# A nanobody against a fungal acyltransferase, replacement by replacement

Our starting design was a 123-residue nanobody that rested mainly by its CDR2 and CDR3 loops against its target, an acyl-CoA N-acyltransferase from Mycenaceae.

The target: MADILVPATSPELKAYCIRIRKTVFVQEQGYSHVDEDNQPEDAVALHFLLRDSSTVDDGFMGTARLSARPEQTYVLSRFALLPPFRGGGMGSRFIRALEQWIRKQDGFHFVNLEAQDGSYGFYEKLGYTQQSAEPYIEEGRRHLLMRKDLRERKNEVLTHNSTHL

The starting nanobody: AVQLQASGGGFVQPGGSLRLSCAASGFGESAIIYGWFRQAPGKEREFVSAIEQDVHFSYYADSVKGRFTISRDNSKNTVYLQMNSLRAEDTATYYCAAGTHITEQDKYKTTYWGQGTQVTVSS

This is the structural model for those sequences.
């Protein structure tokens, strides 16, 4: 089984995360900046590089950021895939890997995120639900607050399966 | 220097309401989440509520959900805790906190604390 999450615990690895964010959010999408203006969260958040260990290049395909919050919640932010690696279910695979990582953390089983307008359907198919009636606007772009309870698969099994455990 | 000024405590009968305020000054680079904790005599400090500075996520302890509402006024750099339907078990010193992370266990670096304000709910 390939391990597609690389914790970015060194300054070198964190620099790759920031480079990917700039490529996707600033250069491609036209945001004026990435979290350099909000440096305190980057200093304490968990950063991940995303790769498929089956690739020959050892290149990173994307990045994500997790921040601990109350109510047993991580906030997922700065999720980005570089253009060559989009499609074929790669985004879903990385989101599921992050969710699996969170499930292993004692006392966490919710994920909050802000979905950009074009990504709402992507997260909805992954089981995220809208949490606000009104979109939030940032730099002229619509964002929706979304949340997932990572325990729901467990409850579905209990309600649909009457066999012994 | 980062300073947090909590106010609005007082005496109130059960079923009553109070509104706490936390005015923040001296930081713009250090805090992304604000919160309230409380400590009753002889008990450990416990989480009450938190609100993110830049997004609309808010968080509540189970014991206060539906009764307390956290909000913020970015123009005044102030966070509020509206406390309704107060009960005797809400009696505590309430502390405002700010930092880069706030969780129920208050484990994170760079959390800043204000002085407490007393809330007493008694008939």
């Amino acid at each position: 089984m390939a391990d597609i999450l690389v914790p970015a615990t060194s300054p070198e690895l964190k620099a790759y995360c920031i480079r990917i964010r700039k490529t996707v959010f600033v250069q491609e999408q036209g945001y004026s900046h990435v979290d350099e203006d909000n440096q305190p969260e980057d200093a304490v958040a968990l950063h991940f590089l995303l790769r498929d260990s089956s690739t020959v290049d050892d290149g990173f395909m994307g990045t994500a950021r997790l921040s601990a919050r109350p109510e047993q919640t991580y906030v997922l932010s700065r999720f980005a895939l570089l253009p060559p690696f989009r499609g074929g279910g790669m985004g879903s695979r990385f989101i599921r890997a992050l969710e699996q990582w969170i499930r292993k953390q004692d006392g966490f089983h919710f994920v909050n995120l802000e979905a950009q307008d074009g990504s709402y359907g992507f997260y909805e198919k992954l089981g995220y639900t809208q949490q606000s009636a009104e979109p939030y606007i940032e730099e002229g772009r619509r964002h929706l607050l979304m949340r997932k309870d990572l325990r729901e698969r467990k409850n579905e099994v209990l309600t649909h399966n009457s066999t012994h455990l | 220097a980062v300073q947090l000024q909590a106010s609005g405590g007082g005496f109130v009968q059960p079923g009553g309401s109070l509104r706490l305020s936390c005015a923040a000054s001296g930081f713009g680079e250090s805090a992304i989440i604000y919160g309230w904790f409380r400590q009753a005599p002889g008990k450990e400090r416990e989480f009450v509520s938190a609100i993110e500075q830049d997004v609309h996520f808010s968080y509540y302890a189970d014991s206060v959900k539906g009764r307390f509402t956290i909000s913020r006024d970015n123009s005044k750099n102030t966070v509020y805790l509206q406390m309704n339907s107060l009960r005797a078990e809400d009696t505590a010193t309430y502390y405002c906190a700010a930092g880069t992370h706030i969780t129920e266990q208050d484990k994170y670096k760079t959390t800043y604390w204000g002085q407490g304000t007393q809330v007493t709910v008694s008939s």

Residues are numbered sequentially along each chain, without an antibody scheme. CDR2, CDR3 and nearby framework residues gathered around a target strand and loop running from Ala68 to Glu71. CDR2 also reached target strands carrying Asn112, Tyr136 and Leu145, while CDR1 touched the target's helical Glu41.

All the structures and shifts in binding here were computed, and none was checked by experiment. Each design was built on the best one so far, which we will call the template.

## 1. F57Y

With F57Y, the modelled interaction became much stronger. In CDR2, Phe57 had lain against the target's Asn112, Leu113 and Leu145. Tyrosine kept the Leu145 contact and added a hydrogen bond to target Arg147, suggesting that this spot suited a ring with a polar tip.

The pose also shifted. Binder Ile33 and Thr100 engaged target Arg69, and binder His101 bonded to the backbone of target Val44, although framework Lys65 lost its salt bridge to target Glu71. This design became the template.

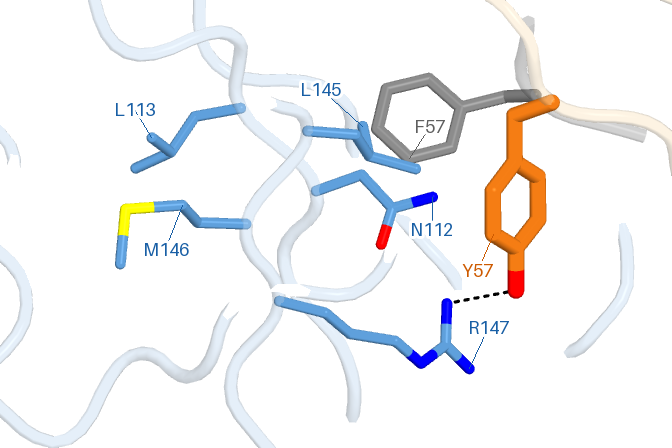
F57Y, with the old side chain in gray, the new in orange, and target residues including Asn112, Leu145 and Arg147 in blue. In every panel, a dashed line is a polar contact in that particular model; the text follows the consensus of the predictions, so the two can differ.

## 2. H101G

H101G greatly weakened the modelled interaction. This CDR3 histidine had hydrogen-bonded to the target backbone at Val44 and Ala68 and rested against Ser67 and Ala68. With glycine, the nanobody could not be placed reliably. Removing the side chain probably both cut a link between the target's helix and strand and loosened the binder's loop.

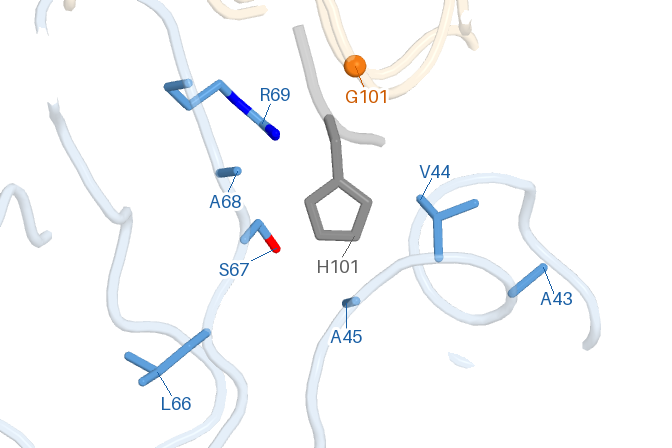
H101G beside target Val44, Ser67 and Ala68.

## 3. E29D/H56G/T100R

The modelled interaction was also far weaker after E29D/H56G/T100R. In the template, CDR1's Glu29 had grazed target His33, CDR2's His56 had leaned on target Tyr136, and CDR3's Thr100 had made a backbone hydrogen bond to target Arg69. No dependable pose emerged. Losing the histidine ring may have mattered, but the three replacements could not be judged separately.

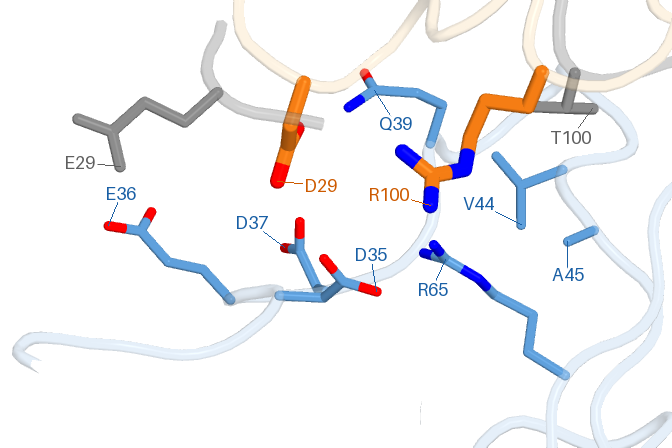
T100R and E29D, overlaid on the template's pose, near target Asp37, Gln39, Val44 and Arg65.

## 4. V55W/Y59S/T100R

V55W/Y59S/T100R left the modelled interaction much weaker. In CDR2, Val55 had touched target Glu114 and Tyr136, while Tyr59 had covered target Arg69, Pro70, Glu71 and Thr73. Serine cannot span such a surface, and tryptophan needs far more room than valine. Both were plausible causes, though the uncertain pose allowed no verdict on any single replacement.

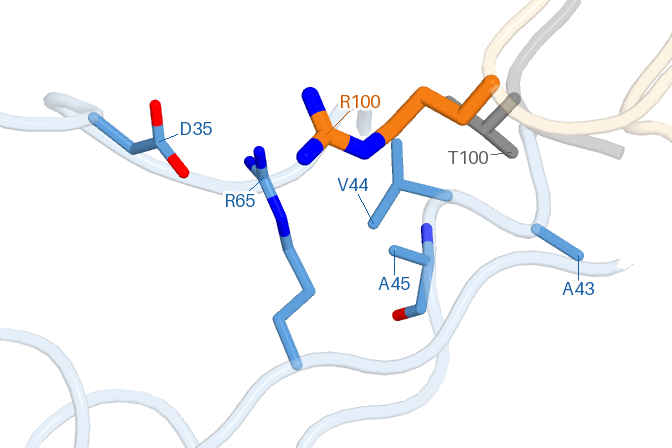
T100R, superimposed on the template's pose, with target Asp35, Val44 and Arg65.

## 5. S30A/I102V/Y112K

Next came S30A/I102V/Y112K, and the modelled interaction weakened sharply. Position 30 in CDR1 only skimmed the target before and after, and position 112 in CDR3 had no lasting contact either way. CDR3's Ile102, however, had shared a main-chain hydrogen bond with target Ala68, whereas valine merely brushed target Arg69 and Pro70.

The bonds from binder Thr100 to target Arg69 and from binder His101 to target Val44 vanished too. The loop seemed to have settled differently, a reminder that backbone bonds can depend on the side chains around them.

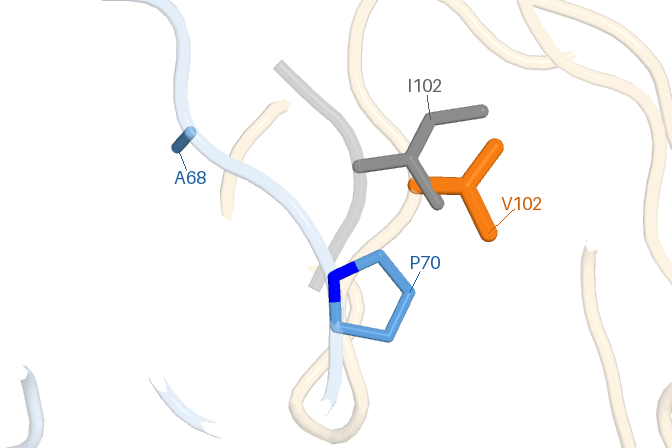
I102V next to target Ala68 and Pro70.

## 6. T110F

A single replacement, T110F, made the modelled interaction far weaker. Thr110 in CDR3 had only lightly touched target Glu41. Phenylalanine found no consistent partner, and the nanobody took a different pose. So small a lost contact hardly explained the result, but the bulky ring may have disturbed the loop's shape.

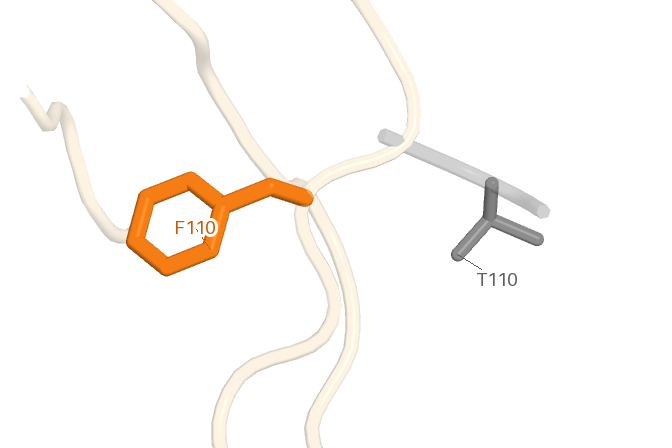
T110F, with the template laid onto the new pose and no target residue near enough to draw.

## 7. S30A/T100R/Y108F

S30A/T100R/Y108F strengthened the modelled interaction. In CDR3, Arg100 kept threonine's backbone bond to target Arg69 and reached much farther. It formed a salt bridge with target Asp42, bonded to the backbone of target Glu41, and lay along Val44, Ala45 and Ser67. Those gains may have offset its closeness to the target's positive Arg65 and Arg69.

Binder Ala30 now sat against target Gln39 and Glu41, and binder Phe108 against the nonpolar target Leu46 and Ala68, where their predecessors had made only glancing contact. All three gained, so none could take sole credit. This design, still carrying Tyr57, became the template.

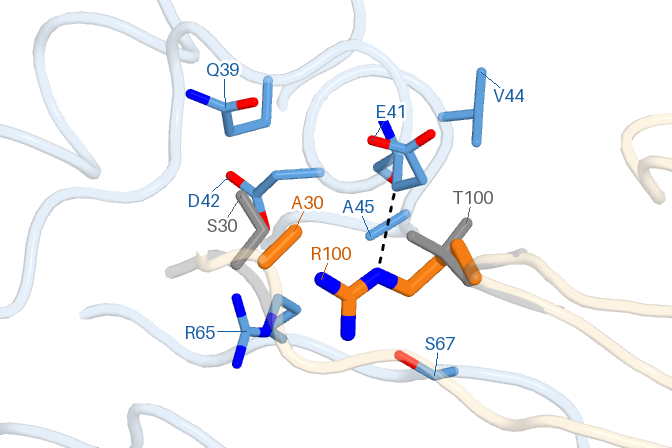
T100R and S30A among target Gln39, Glu41, Asp42, Val44 and Arg65.

## 8. Y57I

With Y57I, the modelled interaction got weaker. Isoleucine still met target Leu145 but gave up tyrosine's contact with target Asn112 and its hydrogen bond to Arg147. Nearby, binder Tyr59 lost its own bond to Asn112. As with the original phenylalanine, nonpolar contact alone appeared to serve this position less well.

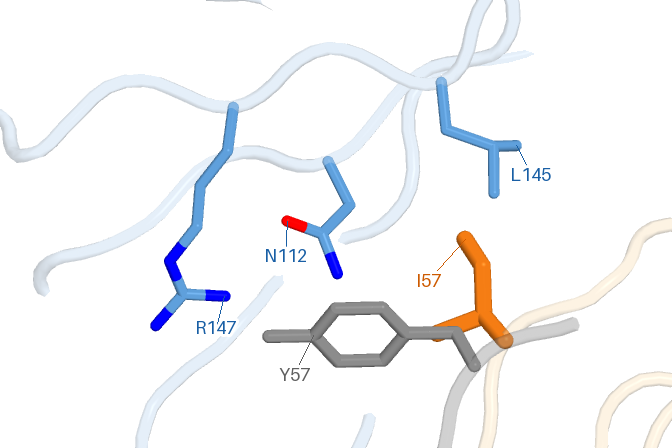
Y57I facing target Asn112, Leu145 and Arg147.

## 9. Y57W/R100F/I102T

A much weaker modelled interaction followed Y57W/R100F/I102T. Tryptophan lacked the hydroxyl of binder Tyr57, the partner of target Arg147, and phenylalanine could not replace the salt bridge to target Asp42. Threonine put a polar group where binder Ile102 had rested on target Pro70. With no trustworthy pose, any of these could have contributed.

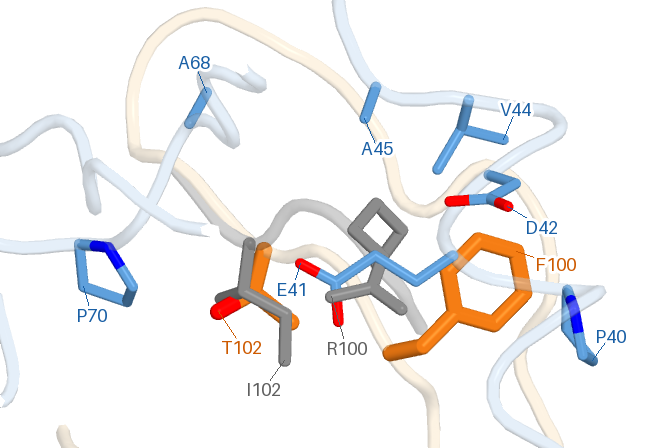
R100F and I102T with target Glu41, Asp42, Ala68 and Pro70.

## 10. H101G/T103K/F108E

H101G/T103K/F108E weakened the modelled interaction severely. All three original CDR3 residues had touched target Ala68, and the new design found no convincing placement. Glycine at 101 had already been costly alone. Adding charges probably compounded that, particularly where binder Phe108 had met target Leu46.

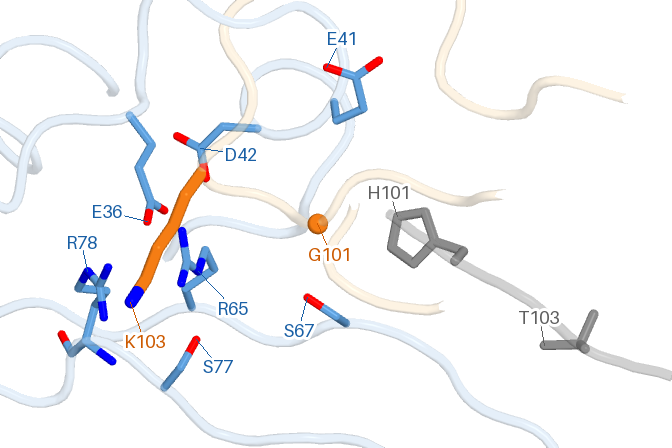
H101G and T103K, laid onto the template's pose, near target Glu41, Asp42, Arg65 and Ser67.

## 11. R100Q/H101Y/T103W

After R100Q/H101Y/T103W, the modelled interaction was again far weaker. Glutamine removed the charge that had paired with target Asp42, while larger rings replaced binder His101 and Thr103 beside target Ala68. This closely fitted stretch of CDR3 may have lacked room for them, but the pose was too uncertain to tell.

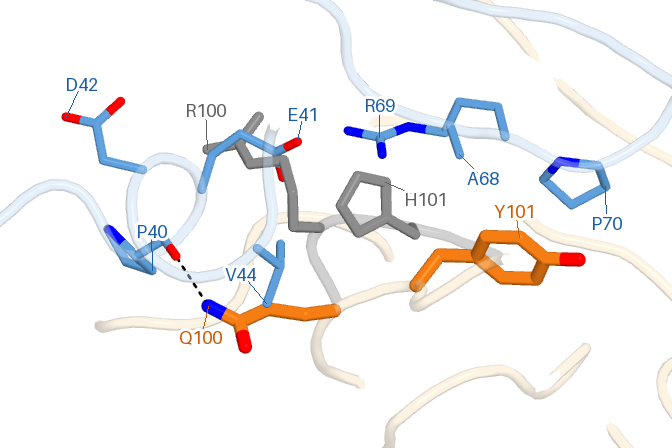
R100Q and H101Y alongside target Asp42, Val44, Ala68 and Arg69.

## 12. F27Y/D54G/Y59W

The design with F27Y/D54G/Y59W showed a much weaker modelled interaction. CDR1's Phe27 had rested on target Glu41, and CDR2's Asp54 had scarcely reached target Tyr136. Binder Tyr59 had more to lose, spanning target Arg69 to Glu71 and Thr73 while bonding to Asn112. Tryptophan may have fitted poorly there, although no reliable pose was available to single it out.

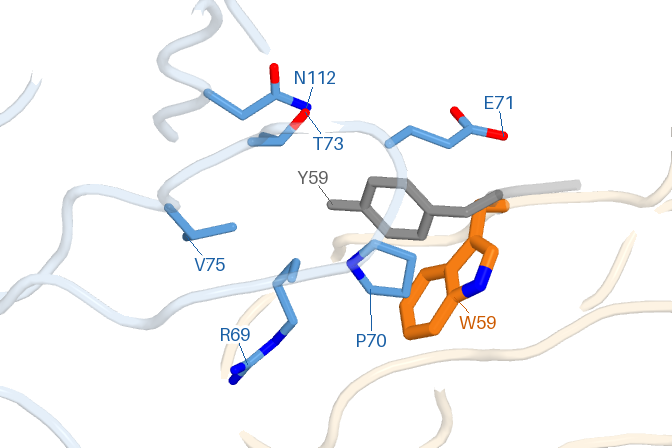
Y59W against target Arg69, Pro70, Glu71, Thr73 and Asn112.

## 13. K107V

K107V alone was enough to make the modelled interaction much weaker. Lys107 in CDR3 had hydrogen-bonded to the backbone of target Asp106. Valine, short and nonpolar, held no stable contact, and binder Tyr112 also came away from target Glu41. The lysine's long reach may have tethered this part of the loop.

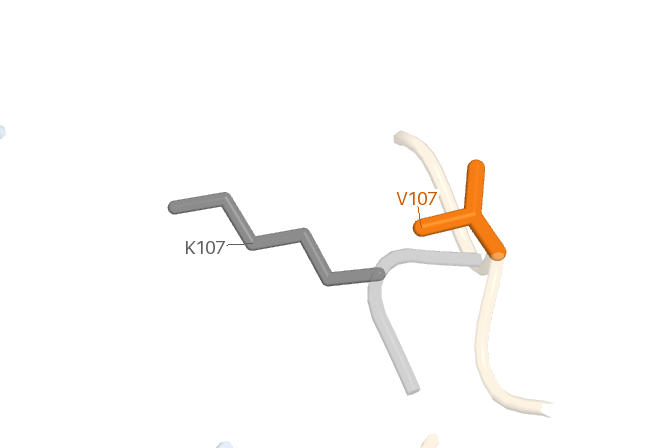
K107V, with the template overlaid on the new pose and no target residue within drawing distance.

## 14. F27D/A31D/E52I

The modelled interaction weakened greatly with F27D/A31D/E52I. Isoleucine could not reproduce the salt bridge from CDR2's Glu52 to target Arg69. In CDR1, Phe27 had touched target Glu41 while Ala31 had no regular partner, so the aspartates added negative charge to a loop facing an acidic patch. Repulsion and the lost bridge were both reasonable suspects, but the pose remained unresolved.

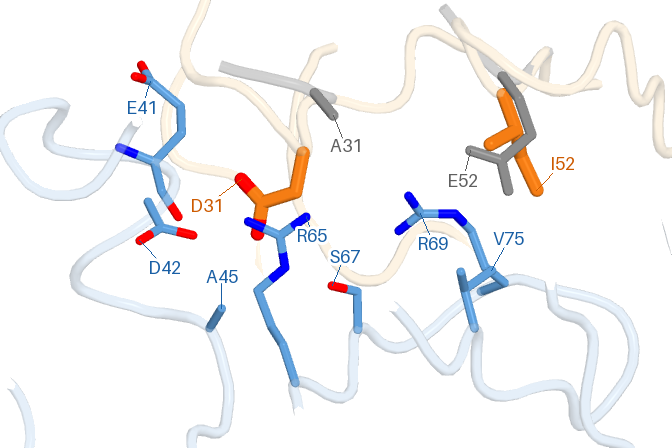
E52I and A31D, superimposed on the template's pose, with target Glu41, Asp42, Arg65 and Arg69.

## 15. Y59F/R100K/E104D

Y59F/R100K/E104D gave a far weaker modelled interaction, conservative as each replacement was. Binder Phe59 retained the ring contacts but lost the hydrogen bond to target Asn112. Binder Lys100 kept the backbone bond to target Arg69, yet paired with target Asp37 and abandoned arginine's contacts around Asp42. Binder Asp104 preserved glutamate's contacts with target Pro70 and Glu71, which made the other two the likelier causes.

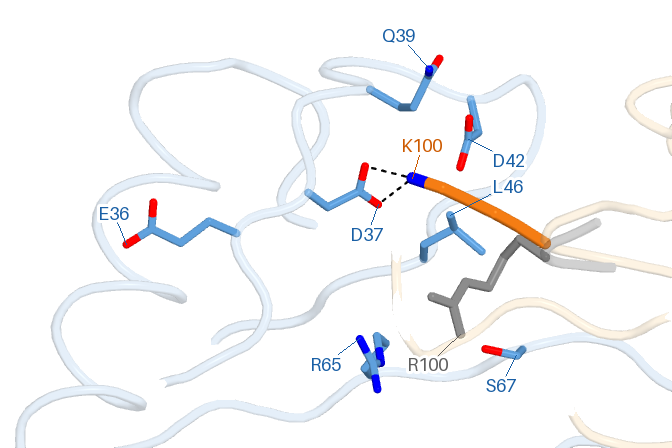
R100K amid target Asp37, Asp42, Arg65 and Ser67.

## What this target wants from a binder

The best design overall was the seventh, carrying S30A/F57Y/T100R/Y108F. Its modelled interaction was much stronger than the starting design's, and its interface was predicted with confidence.

Its sequence: AVQLQASGGGFVQPGGSLRLSCAASGFGEAAIIYGWFRQAPGKEREFVSAIEQDVHYSYYADSVKGRFTISRDNSKNTVYLQMNSLRAEDTATYYCAAGRHITEQDKFKTTYWGQGTQVTVSS

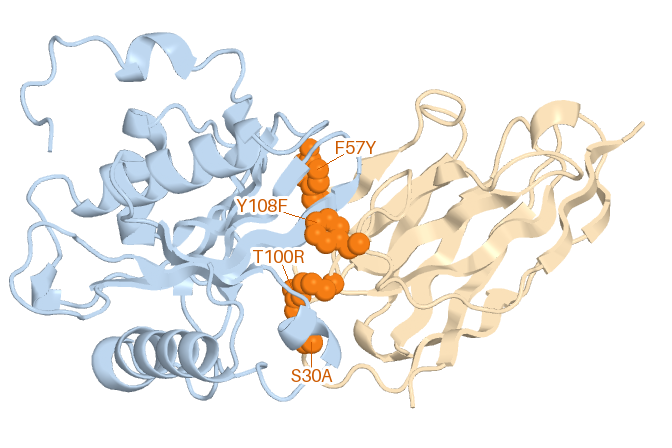
The whole final complex, with the target in pale blue, the binder in pale orange, and the side chains changed by S30A/F57Y/T100R/Y108F as orange spheres.

In CDR2, the predictions favored tyrosines at 57 and 59, combining ring contacts with hydrogen bonds to target Arg147 and Asn112, and an acidic residue at 52 opposite target Arg69. In CDR3, they favored arginine at 100 reaching target Asp42, histidine at 101 and isoleucine at 102 bonded to the target backbone, and lysine at 107 as a tether. Binder Phe108 and Ala30 added nonpolar contact. The evidence was clearest for positions 57, 101 and 107, each changed alone, while the rest was inferred from combinations.

The predictions argued against glycine at 101, aliphatic side chains at 57 or 107, and a bulky ring at 110. More tentatively, they discouraged extra acidic residues in CDR1 near target Glu41, added bulk or charge beside target Ala68, and seemingly mild replacements that gave up a hydrogen bond.